# Substitutions in a nanobody directed at a bacterial TIR domain

The target was a TIR domain-containing protein from the Terrabacteria group.

Target sequence: MGTSVTVVLIGKETLDREYVKYEIQESYKRGNAILAVNIGKIKDFNQMTTTSQSVIKIIGQKPDGEYLWFDEIIDGQYDYISDDGYNNLGTWIDSAAYKKGK

Starting nanobody, numbered sequentially like the target: QVQLQESGGGLVQPGGSLRLSCAASGRTISTKDMSWFRQAPGKEREFVAVARRSGGSTFYADSVQGRFTVSRDDAKNTVYLQMNSLKPEDTAVYYCAIPNPDDDDGNKHYWGQGTQVTVSA

All structures and effects reported here were computed, not measured.

## 1. Arg53 to Asn

Our model suggested that changing Arg53 to Asn in CDR2 left recognition of the target essentially unaffected. The salt bridge to target Glu72 disappeared and the nanobody shifted. Binder Ser35 lost its hydrogen bond to target Tyr67, while binder Phe47 settled against target Ile56 and Trp69. Such exchanges may have offset one another. The starting design remained the parent sequence.

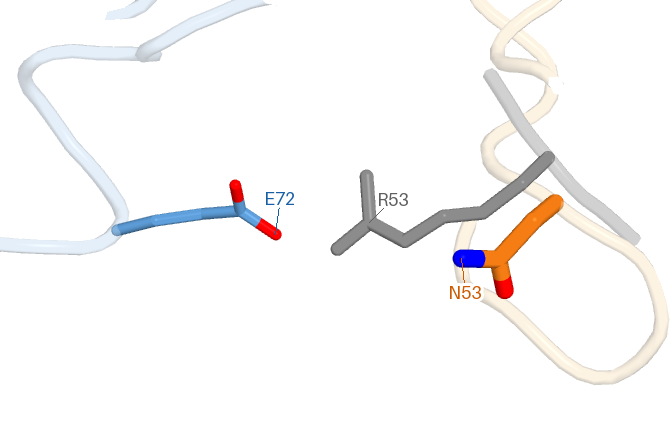
Arg53 to Asn beside target Glu72, with the old side chain gray, the new one orange and target residues blue. Dashes in these pictures mark polar contacts in a single prediction; only those that persist from model to model count as bonds in the text.

## 2. Pro101 to Ser

When Pro101 was changed to Ser in CDR3, tighter binding was predicted. Both residues lay against Asp64 in a target loop. Elsewhere, binder Val50 gained contact with target Ile58, and binder Pro99 left target Glu66. Removing the rigid proline ring may have let CDR3 settle more favorably. This mutant became the parent sequence.

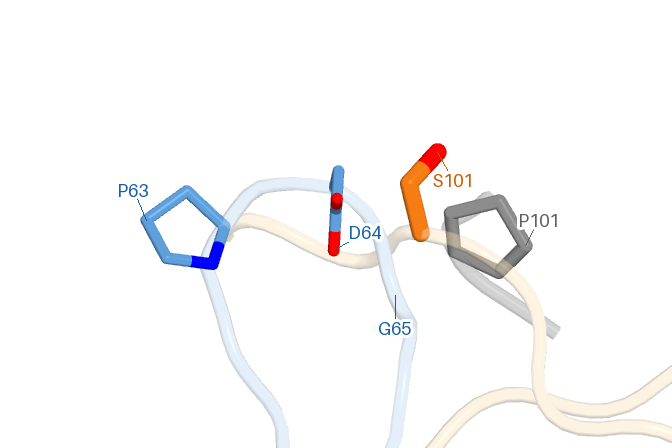
Pro101 to Ser, with target Pro63, Asp64 and Gly65.

## 3. Asn107 to Glu

Substituting Asn107 to Glu in CDR3 left the modelled complex about as stable as before. Neither side chain made lasting contact with the target, which probably explained why the added charge mattered little. Asn107 was kept.

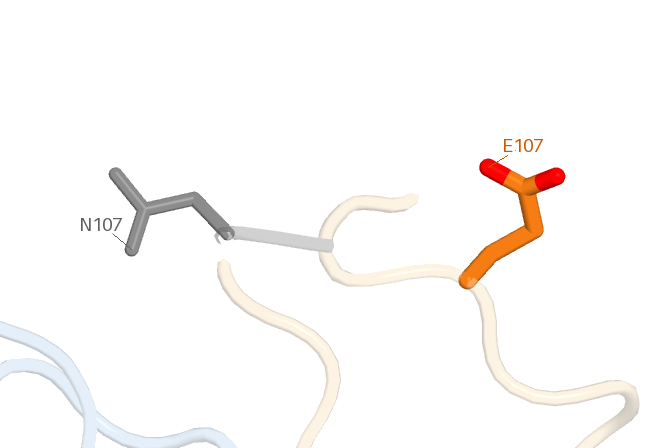
Asn107 to Glu, with the old binder overlaid on the new pose and no target residue near enough to draw.

## 4. Ser57 to Ile

In silico, the affinity of the Ser57 to Ile mutant improved over the parent sequence. In CDR2, serine had only grazed target Ile56, whereas isoleucine packed against both that residue and target Trp69. The larger hydrocarbon side chain plausibly buried more of this nonpolar patch. Ile57 was carried forward.

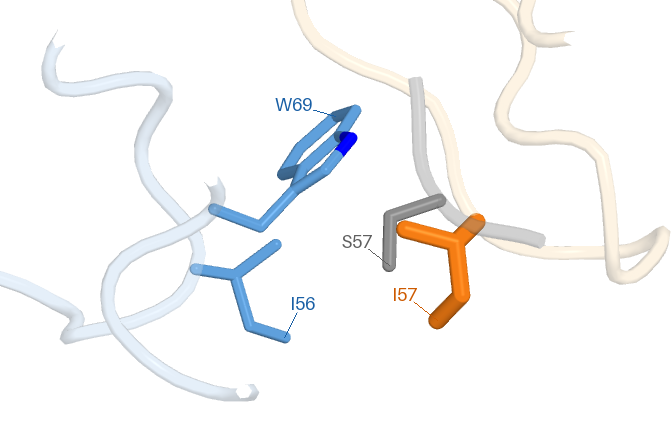
Ser57 to Ile, with target Ile56 and Trp69.

## 5. Phe59 to Val

The Phe59 to Val mutant was predicted to engage the target more strongly than the parent sequence did. This CDR2 phenylalanine had rested on target Lys57 and Trp69, and valine retained only the tryptophan contact. Losing a contact did not itself explain the gain, although an aliphatic side chain may have fitted beside the indole more easily than a bulky ring. Val59 joined the parent sequence.

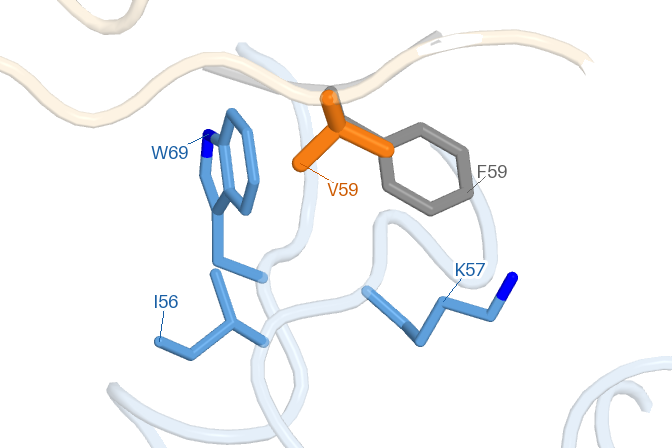
Phe59 to Val, with target Ile56, Lys57 and Trp69.

## 6. Asp33 to Gly

The model indicated that changing Asp33 to Gly in CDR1 severely hindered recognition. Despite lying near the like charge of target Glu66, aspartate had packed against target Tyr67 and Trp69 and hydrogen-bonded to the latter. Glycine offered only a backbone hydrogen bond to Glu66. The nanobody moved, and binder Lys32 lost its salt bridge to that glutamate. The aspartate's contacts apparently outweighed any repulsion, and it was retained.

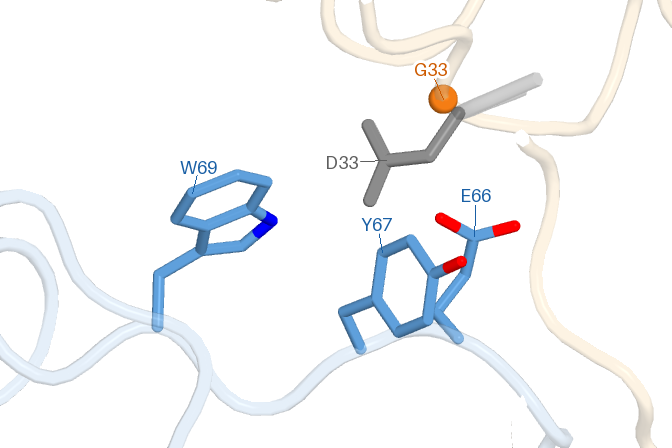
Asp33 to Gly, with target Glu66, Tyr67 and Trp69.

## 7. His109 to Val

Introducing His109 to Val in CDR3 gave looser predicted binding. Histidine had both packed against target Tyr67 and formed a hydrogen bond with it. Valine, shorter and nonpolar, did neither and merely brushed target Gln61. Binder Val50 also lost contact with Tyr67, so a poorer fit around this tyrosine was the likely cause. The substitution was discarded.

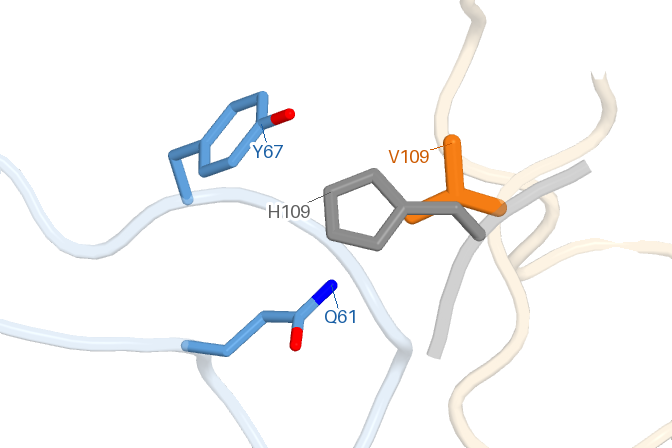
His109 to Val, with target Gln61 and Tyr67.

## 8. Pro99 to Arg

The computed outcome of Pro99 to Arg in CDR3 was a greatly destabilized complex. Proline had lain against target Tyr67, but the mutant could not be placed reliably, leaving its contacts unknown. A long, charged side chain may not have fitted there, or the loop may have needed proline's rigidity. Pro99 stayed.

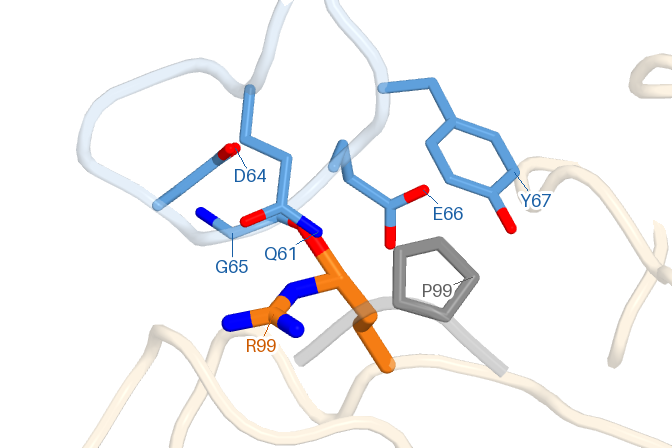
Pro99 to Arg, with target Gln61, Asp64, Gly65, Glu66 and Tyr67.

## 9. Ser101 to Asn

The predicted affinity of the Ser101 to Asn mutant was on par with the parent sequence. Asparagine rested against target Asp64 as serine had, while binder Asp33 no longer lay close to target Glu66. Position 101 thus seemed to accept either small polar residue in place of the original proline. Serine was kept.

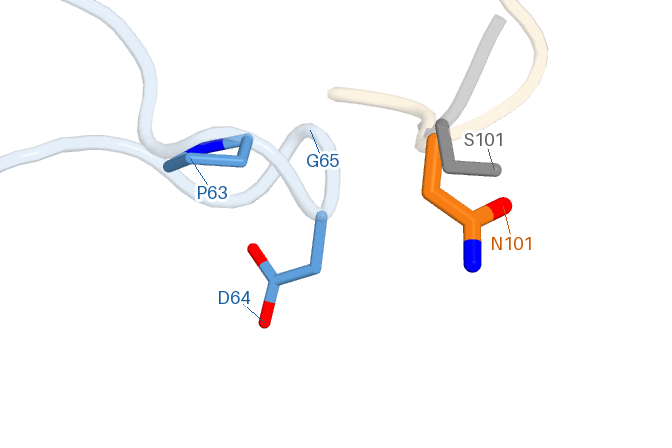
Ser101 to Asn, with target Pro63, Asp64 and Gly65.

## 10. His109 to Tyr

In the model, the His109 to Tyr mutant engaged the target far less strongly than the parent sequence did. Tyrosine preserved both the packing and the hydrogen bond with target Tyr67, but other contacts suffered. Binder Pro99 left Tyr67, binder Val50 left target Ile58, and binder Lys108 lost its backbone hydrogen bond to target Gln61. Binder Arg53 also approached the like charge of target Lys62. The larger ring may have disturbed the surrounding fit, and histidine was retained.

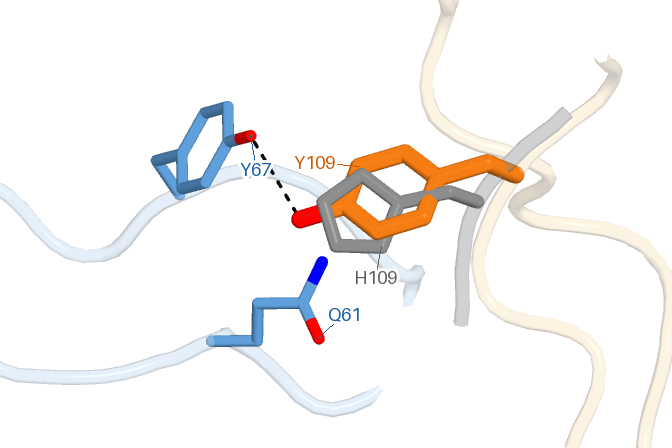
His109 to Tyr, with target Gln61 and Tyr67.

## 11. Arg52 to Ile

Our model suggested that changing Arg52 to Ile in CDR2 greatly impaired recognition. Arginine had packed against target Trp69 and Glu72 and formed salt bridges with Asp71 and Glu72 in a target helix. No dependable arrangement emerged for the mutant, probably because isoleucine lacked the charge and reach to pair with these acids. The parent sequence was unchanged.

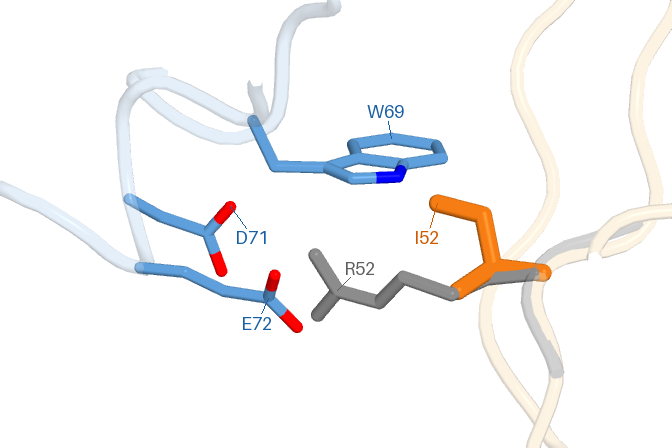
Arg52 to Ile, overlaid on the earlier design's pose, with target Trp69, Asp71 and Glu72.

## 12. Asn100 to Leu

With Asn100 changed to Leu in CDR3, predicted binding held steady. Asparagine had skimmed target Gln61, Asp64 and Gly65, and leucine made similarly faint contact with target Asp64, Gly65 and Glu66. This polar stretch presumably offered leucine little to bury. The substitution was not adopted.

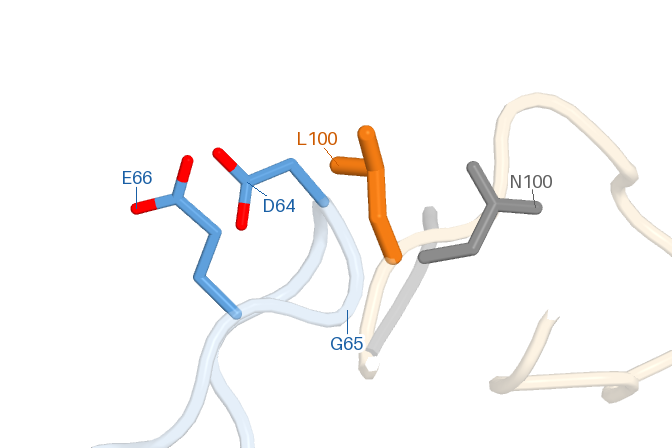
Asn100 to Leu, with target Asp64, Gly65 and Glu66.

## 13. Asp33 to Asn

Substituting Asp33 to Asn sharply destabilized the predicted complex. The mutant had no reliable placement, so the fate of the contacts with target Tyr67 and Trp69 was unclear. Asparagine nearly matches aspartate in size but replaces one charged oxygen with a hydrogen-bond donor. Together with the glycine mutant, this suggested that the carboxylate itself mattered, perhaps as an acceptor for Trp69. Asp33 remained.

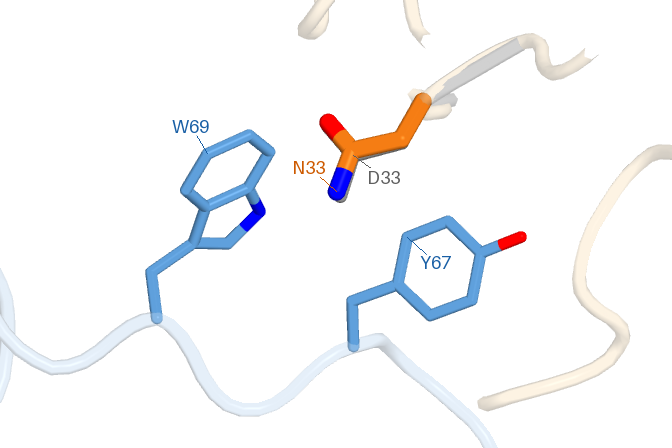
Asp33 to Asn, overlaid on the earlier design's pose, with target Tyr67 and Trp69.

## 14. Arg52 to Val

In silico, the affinity of the Arg52 to Val mutant fell far below that of the parent sequence. As with isoleucine, the complex could not be modelled with confidence. Neither branched hydrocarbon could supply the salt bridges to target Asp71 and Glu72, supporting the inference that this site needed a long, positive side chain. Arginine was kept.

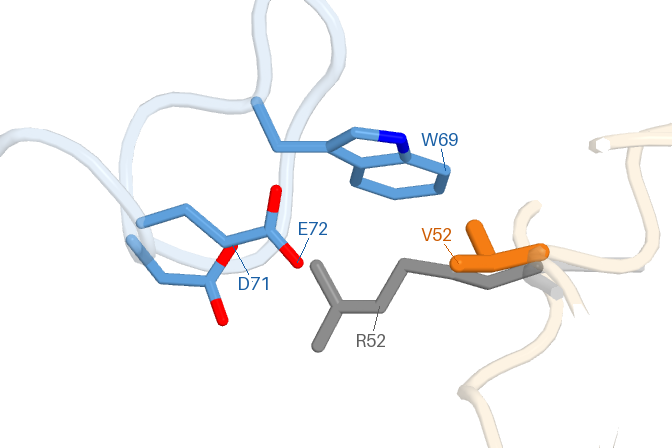
Arg52 to Val, overlaid on the earlier design's pose, with target Trp69, Asp71 and Glu72.

## 15. Val59 to Ile

The Val59 to Ile mutant was expected to engage the target about as strongly as the parent sequence did. Isoleucine kept the contact with target Trp69 and also reached target Ile56, while binder Ile57 regained contact with Trp69. The extra packing brought no clear benefit, suggesting that either branched side chain sufficed. Val59 was retained.

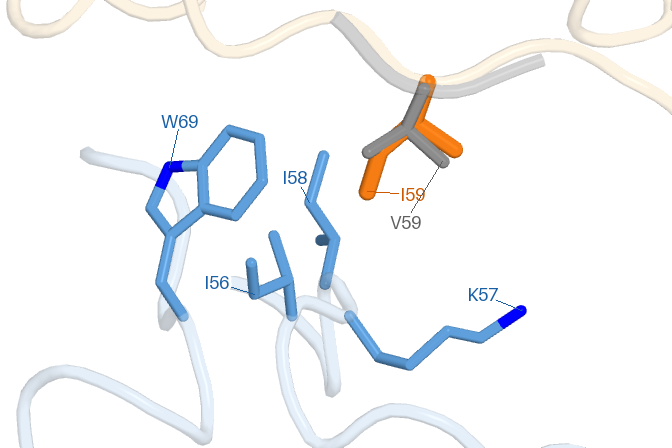
Val59 to Ile, with target Ile56, Lys57, Ile58 and Trp69.

## 16. His109 to Leu

The model indicated that changing His109 to Leu hindered recognition. Leucine still packed against target Tyr67 but could not form the hydrogen bond. Taken with valine and tyrosine, this implied that the site favored both a polar group and a compact ring, which only histidine combined. His109 stayed.

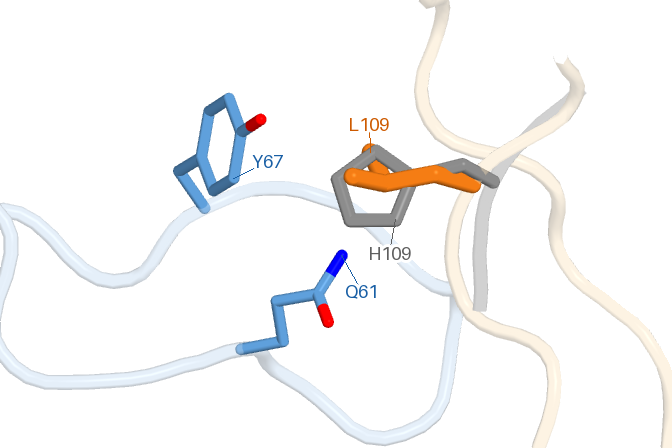
His109 to Leu, with target Gln61 and Tyr67.

## The final design and the preferences of the target

The best design arose in the fifth mutant and combined Pro101 to Ser, Ser57 to Ile and Phe59 to Val. It was predicted to bind far better than the starting nanobody, with moderate confidence in the modelled interface.

Final sequence: QVQLQESGGGLVQPGGSLRLSCAASGRTISTKDMSWFRQAPGKEREFVAVARRSGGITVYADSVQGRFTVSRDDAKNTVYLQMNSLKPEDTAVYYCAIPNSDDDDGNKHYWGQGTQVTVSA

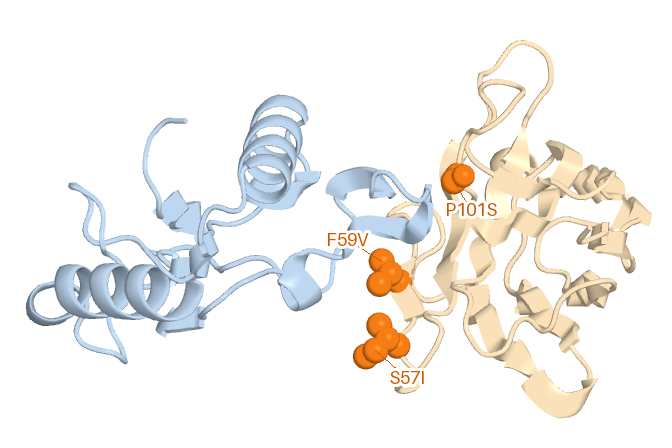
The final complex, with the target pale blue, the binder pale orange and the substituted side chains as orange spheres.

The predictions favored an interface built around Tyr67 and Trp69 on a target strand. On the binder, this meant a carboxylate at position 33, a long, positive arginine at 52 to pair with the target's Asp71 and Glu72, proline at 99, and histidine at 109. Binder Lys32, Ser35, Val50 and Lys108 also made contacts but were never varied.

Gains came from branched aliphatic residues at binder positions 57 and 59, facing target Ile56 and Trp69, and from a small polar residue at 101, beside target Asp64. Binder positions 53, 100 and 107 each tolerated the one substitution tried. The predictions argued against neutralizing binder Asp33, making position 52 hydrophobic, placing arginine at 99, or giving position 109 an aliphatic side chain or a larger ring.